A tyrosine stands among leucines, isoleucines and a phenylalanine at this largely helical site. The target is a helix-turn-helix transcriptional regulator from a Bacteroidota bacterium, and the binder is a 92-residue minibinder. All structures and effects on binding here are computed, not measured.

Target sequence: MDIGNKIRKIREIKNITRETMAEALQMSLSGYGKIESNISKPSLNKLEEISKTLDMPLSELLTFDEQQIIINTFHKENNGNGGAGIIINETDQFDKERALYEQLIASLREQIEVLKGNKME

Starting binder: SLVDGLADVFVQAGALVAAGSGNRKARRFLVEQATDIIAGLPEADARAAYREADRRLKAANTPEDREKRRELEYIFRLGRREGRRRDRERNR

Predicted starting complex, target first:
């Protein structure tokens, strides 16, 4: 699942408006909207700001799994005392998140290239 | 400045490795990539960036920043070892 989709789902679960997110992150509503729609690829610094605004650790934001939330929500709605077990996910989490990690590493490399272009300051 | 910008990249690298360390494959991948990034910098720049990044994380002193600082120190040591290895191969 793309990072913008994870951010949007968590924001909706926590009942936070896009306007509130944009204000907290000191960005325009349009700019924030591009992050949620995966048009804009946020840096790790921006993701850390987002995780703080959502009141969660960065690691939880990066590994958020919508399917796990659906399972937990379904369990709560049916009853609180069901035979709930932890569903062991046989799929390796790294395989699911490889593209996100590659994107963030590529962002770090790009930041260095920009700095090299500006070293004549 | 160049040092300030590189320090920001180093802080981010430490944060990313820390954030991914709950999964063994993710940690391996991220450490390898961060090591490569650091190894590719001139040694003087990498050392100056490391000192500034470490200073920033030490000043903040939260549990999260201490974890980032530990991971940054680790990838910096690996990155400088690899950087010196690459320099030796280039000079053969």
């Amino acid at each position: 699942m793309d990072i913008g989709n994870k951010i949007r789902k968590i924001r909706e679960i926590k009942n936070i408006t896009r306007e509130t997110m944009a204000e907290a992150l000191q960005m325009s509503l349009s700019g924030y909207g591009k992050i949620e729609s995966n048009i804009s690829k946020p840096s790790l610094n921006k993701l850390e700001e987002i995780s703080k605004t959502l009141d969660m650790p960065l690691s939880e934001l990066l590994t958020f799994d919508e399917q796990q939330i659906i399972i937990n929500t379904f369990h709560k709605e049916n009853n609180g005392n069901g035979g709930a077990g932890i569903i062991i996910n046989e799929t390796d989490q790294f395989d699911k998140e490889r593209a996100l990690y590659e994107q963030l590493i590529a962002s770090l490399r790009e930041q260095i290239e920009v700095l090299k272009g500006n070293k004549m300051e | 400045s160049l040092v300030d910008g590189l320090a920001d990249v180093f802080v981010q690298a430490g944060a990313l490795v820390a954030a991914g360390s709950g999964n063994r494959k993710a940690r391996r991948f991220l450490v390898e990539q961060a090591t490569d990034i650091i190894a590719g910098l001139p040694e003087a720049d990498a050392r100056a960036a490391y000192r500034e990044a470490d200073r920033r994380l030490k000043a903040a002193n939260t549990p999260e920043d201490r974890e980032k600082r530990r991971e940054l120190e680790y990838i910096f040591r690996l990155g400088r070892r690899e950087g010196r290895r690459r320099d030796r191969e280039r000079n053969r």

The binder lays its first two helices against the site, with a further contact from its fourth. Each round changes binder residues in the best design so far, initially the starting one, and is judged against that design.

In which direction does D8W move predicted binding? Downward. D8, in the binder's first helix, hydrogen-bonds to the target's N45. Tryptophan rests against N45 without that bond, and the binder's Q12 loses touch with N45 too. A small polar partner seems to suit this asparagine better than a bulky ring.

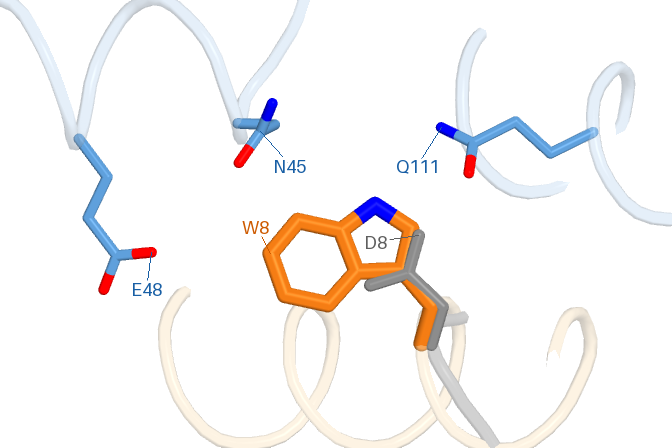
D8W near the target's N45, E48 and Q111, with the old side chain gray, the new one orange and target residues blue. The close-ups each come from a single predicted structure, whose polar contacts are dashed; a bond that most other predictions lack is treated as absent in the text.

Is F29N predicted to reduce binding? Yes. F29, in the binder's second helix, lies across the target's F94, Y101 and E102, whereas asparagine reaches only F94. The binder's N23 also switches from target D92 to E90. The likely cost is lost cover over the target's aromatic rings.

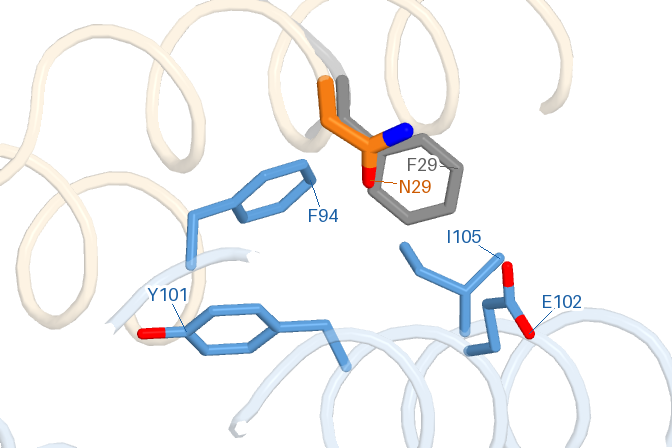
F29N with target residues F94, Y101, E102 and I105.

Would the F29I variant be expected to bind less well than the best design so far? Yes, less well. Isoleucine is hydrophobic, but it gives up phenylalanine's partners and meets the target's R98 instead. This suggests that the ring's shape and reach matter as well as its greasiness.

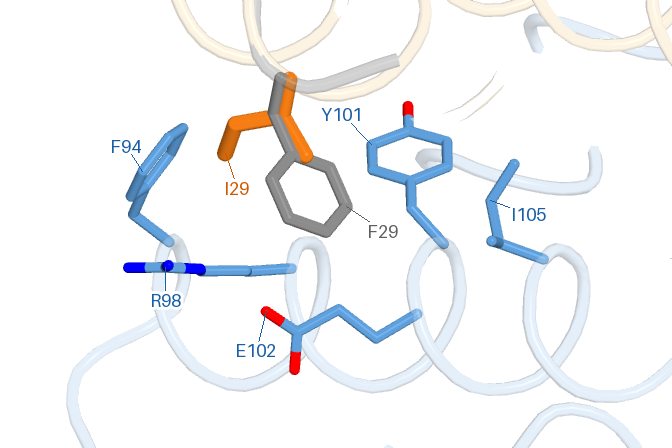
F29I with target residues F94, R98, Y101, E102 and I105.

Is L2F+F29A modelled as a stronger binder or a weaker one? A weaker one. Near the binder's N-terminus, F2 extends leucine's contact with target L115 to K116 and K119, although the binder's L6 leaves L115. A29 keeps only target F94. The result fits the earlier losses at position 29, but neither change is tested alone.

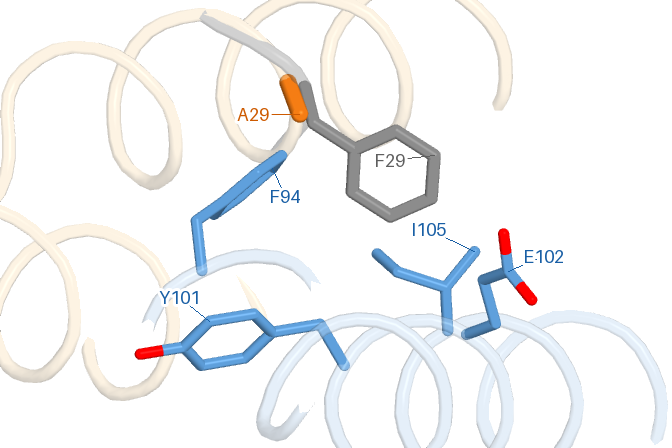
F29A with target residues F94, Y101, E102 and I105.

Which way does predicted binding go with S1T+L30Y? Sharply down, and the binder can no longer be placed reliably. The terminal S1 has no steady partner, while L30, in the second helix, nestles against target Y101 and I105. Crowding by the larger tyrosine is plausible, though the pair leaves the cause open.

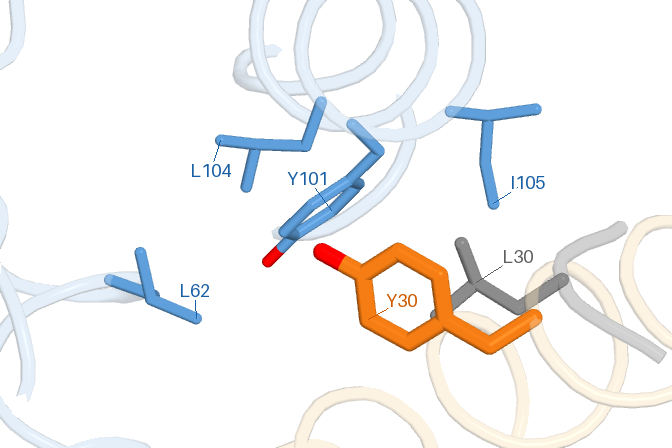
L30Y with target residues L62, Y101, L104 and I105.

Does A26S reduce computed binding? No, it increases it, and A26S is carried forward. In the binder's second helix, serine sits against target F94 and Y101 just as alanine does. It adds a hydroxyl with little bulk, but the contacts do not explain the gain.

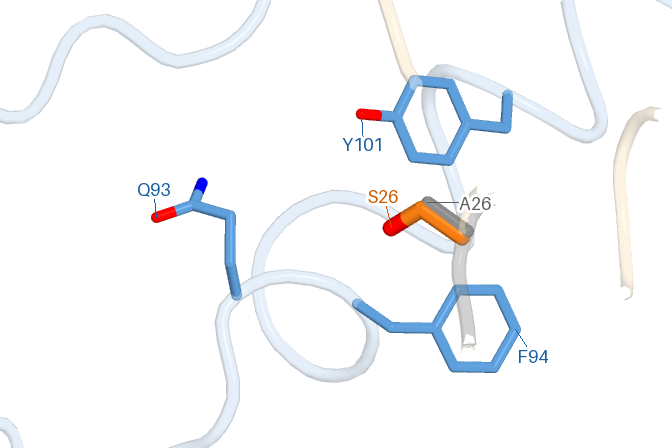
A26S with target residues Q93, F94 and Y101.

Would Q12N be predicted to bind less well than the best design so far? Yes. From the first helix, Q12 touches target L44, N45 and L108 and hydrogen-bonds to Q111. Asparagine keeps L44 and bonds to N45, but loses L108 and Q111. Glutamine's extra carbon apparently lets it span these two target helices.

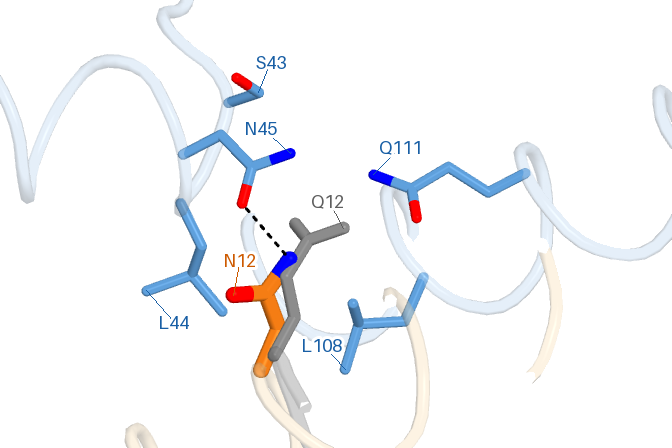
Q12N with target residues S43, L44, N45, L108 and Q111.

Which better describes F29R+E64R in the model, stronger or weaker? Much weaker, with no dependable binding arrangement. The binder's E64, in the fourth helix, lies near the like-charged target E48, so arginine could in principle relieve repulsion. R29, however, replaces the ring that covers target F94 and Y101. That loss is the likelier cause, though it is not isolated.

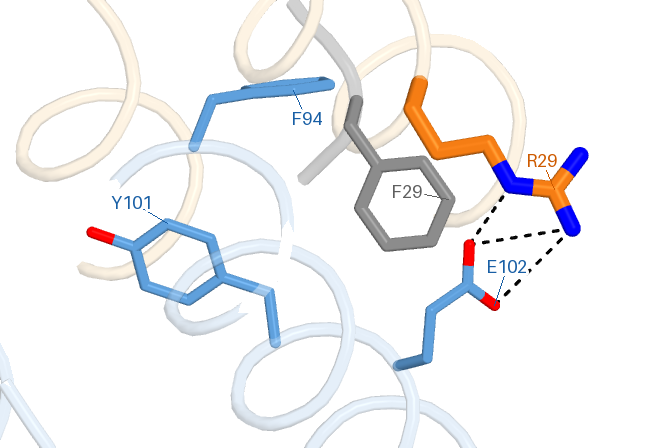
F29R with target residues F94, Y101 and E102.

In which direction does L30M shift expected binding? Downward. Methionine retains leucine's partners, target Y101 and I105, and the binder's K25 even gains a salt bridge to target D95. The contacts offer no explanation, though branched leucine may fit more snugly than a flexible chain.

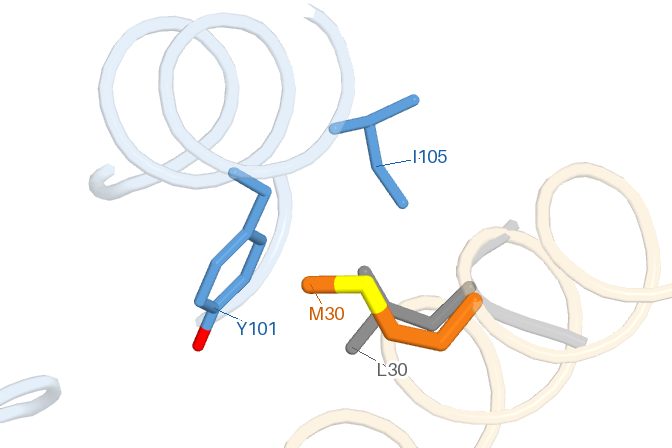
L30M with target residues Y101 and I105.

Is L2R+Q33Y predicted to reduce binding? Yes. The binder's L2, now against target K119, becomes an arginine that only grazes L115 and K116, in a positively charged stretch. In the second helix, Y33 keeps glutamine's contact with target I105 but drops its hydrogen bond to R109. The binder's L16 also leaves I105, while its F29 and I37 gain nonpolar contacts. Either change could be responsible.

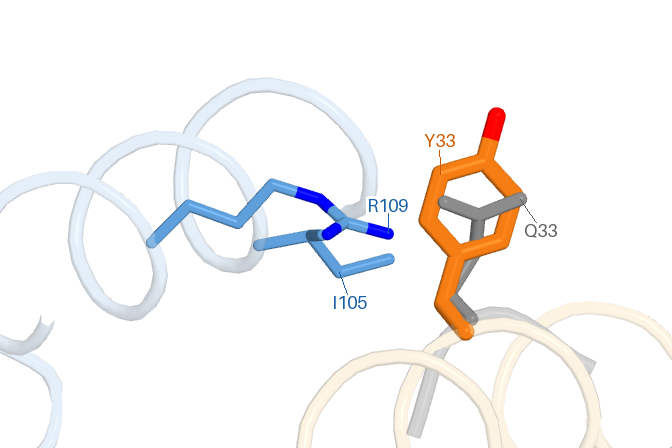
Q33Y with target residues I105 and R109.

Would A19R be expected to bind less well than the best design so far? Yes, far less well. A19, in the first helix, tucks against target L58 and S59. Arginine merely brushes target Y101, and the binder's D8 and Q12 lose their hold around target L44 and N45. The long, charged side chain probably cannot fit and displaces the helix.

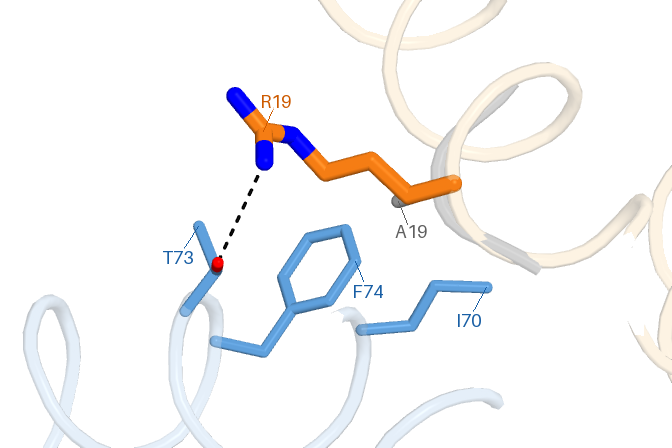
A19R with target residues I70, T73 and F74, the earlier binder overlaid on the variant's pose.

Is K25W+Q33Y computed to be stronger or weaker? Weaker. In the second helix, tryptophan leans on target F94 as lysine does. Y33 again lacks the bond to target R109, and the binder's L16 again leaves I105, even as its F29 gains target R98 and I105. The repetition casts suspicion on Q33Y without isolating it.

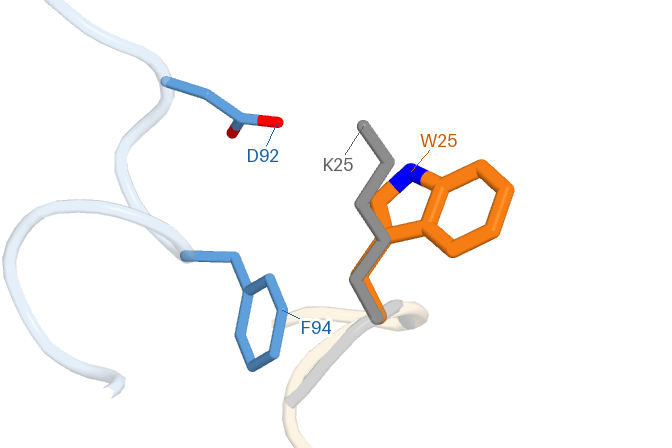
K25W with target residues D92 and F94.

Which way does A15T+L41D move predicted binding? Upward, and both changes join A26S in the best design so far. In the first helix, threonine settles against target L44, which alanine hardly reaches. In a binder loop, aspartate trades leucine's faint contact with target I112 for a salt bridge to K116. The binder's L6 shifts from target L115 to I112, and its I37 gains I105. Closer packing and charge pairing may both help, but the credit cannot be divided.

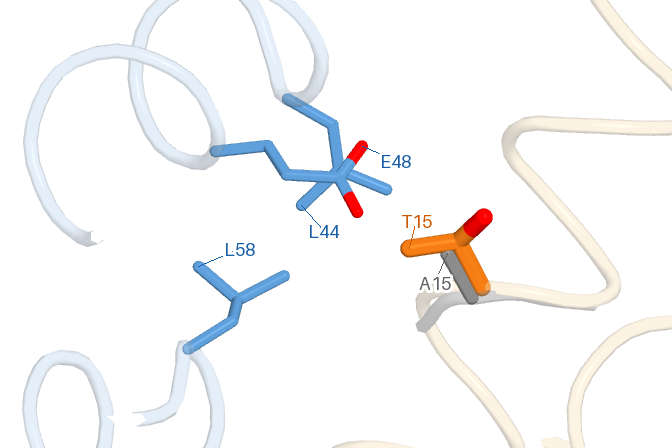
A15T with target residues L44, E48 and L58.

Does L16F reduce modelled binding? Yes, severely, leaving the binder's placement uncertain. L16 projects from the first helix among target L44, L104 and I105. A rigid, wider ring probably overfills this hydrophobic space.

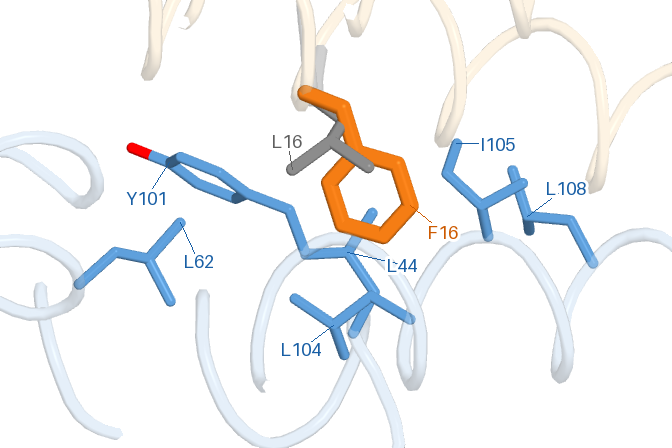
L16F with target residues L44, L62, Y101, L104, I105 and L108.

Would Q12D+N23L be predicted to bind less well than the best design so far? Yes. D12 keeps target L44 and L108 but loses N45 and the bond to Q111, and the binder's D8 loses its bond to N45. In the loop after the first helix, L23 adds target E90 and F94 to asparagine's contact with Q93. The result echoes Q12N, suggesting that reach matters at position 12, although N23L may contribute.

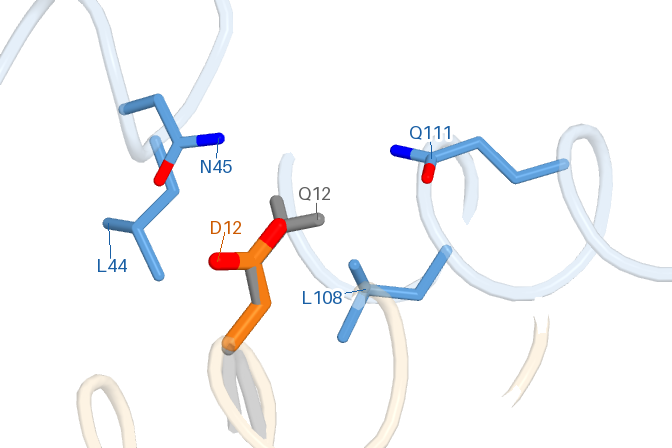
Q12D with target residues L44, N45, L108 and Q111.

Is I37D expected to be a stronger binder or a weaker one? A far weaker one, for which no convincing complex emerges. I37, in the second helix, lies against target I105, L108 and R109. Aspartate might seem a partner for the arginine, but it would likely bury a charge against the hydrophobic residues.

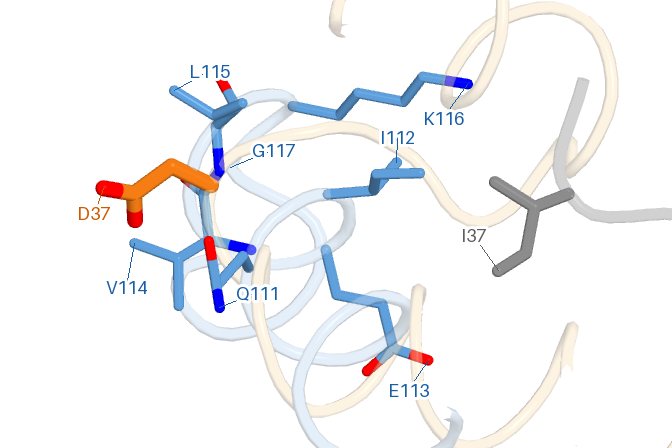
I37D with the target stretch from Q111 to G117, the variant overlaid on the earlier design's pose.

In which direction does S26E take computed binding? Steeply downward. Glutamate keeps serine's contacts with target F94 and Y101 and adds a hydrogen bond to Y101, while the binder's distant D41 loses its salt bridge to target K116. Since alanine and serine both fare better, this spot seems to need a small, uncharged side chain more than an extra bond.

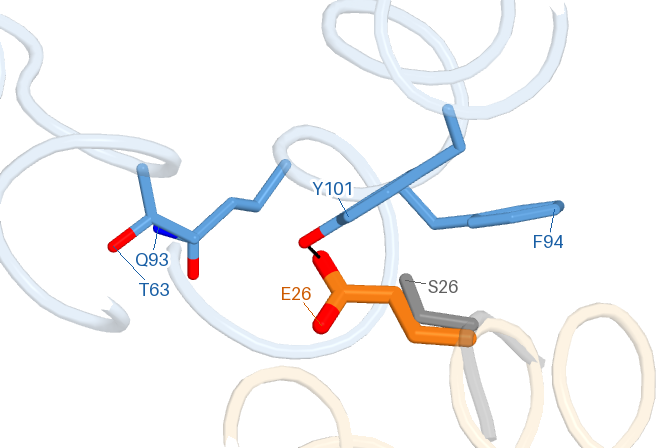
S26E with target residues T63, Q93, F94 and Y101.

Is L6F+D41E predicted to reduce binding? No, binding roughly holds, and the pair is not carried forward. In the first helix, F6 adds target L115 to leucine's contact with I112. E41 preserves the salt bridge to target K116, while the binder's I37 loses I105. This end of the site may be tolerant, or the effects may cancel.

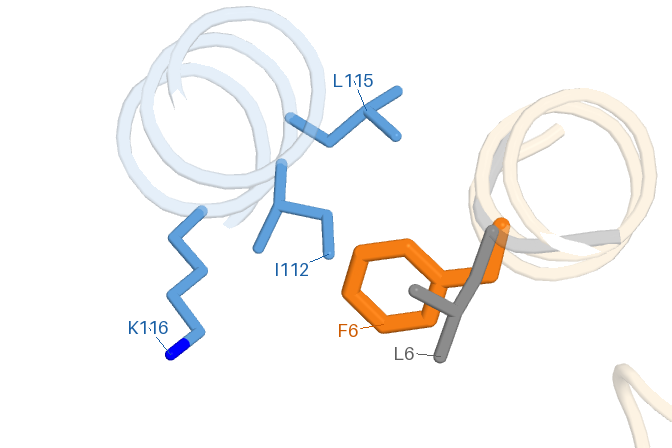
L6F with target residues I112, L115 and K116.

The best design overall is A15T+A26S+L41D, which has a confidently modelled interface and is predicted to bind better than the starting binder.

Final binder: SLVDGLADVFVQAGTLVAAGSGNRKSRRFLVEQATDIIAGDPEADARAAYREADRRLKAANTPEDREKRRELEYIFRLGRREGRRRDRERNR

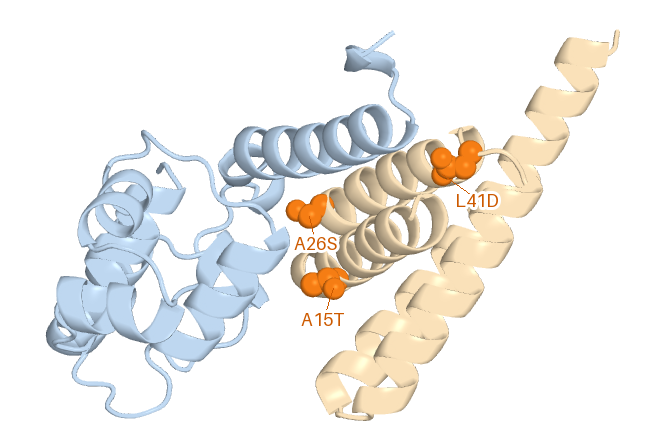
The final complex, with the target pale blue, the binder pale orange and side chains that differ from the start as orange spheres.

For this target, the predictions favor a closely fitted hydrophobic core. The binder's L16, L30 and I37 cover the target's strip from Y101 to L108, and its F29 lies across target F94 and Y101. Small side chains suit binder positions 19 and 26: alanine against target L58 and S59, and serine against the aromatic pair.

Around that core, the models favor polar partners of the right length: binder D8 for target N45, Q12 for Q111 and, less certainly, Q33 for R109. Threonine at binder position 15, beside target L44, and an acid at 41, facing K116, are supported only as a pair. Salt bridges from binder D36 to target R109 and from binder K68 to target E48 persist, but their worth is untested.

The predictions argue against removing the ring at binder position 29, shortening Q12, or replacing L30 even with methionine. They weigh most heavily against a ring at 16, a long, charged side chain at 19 or 26, and an acid at 37.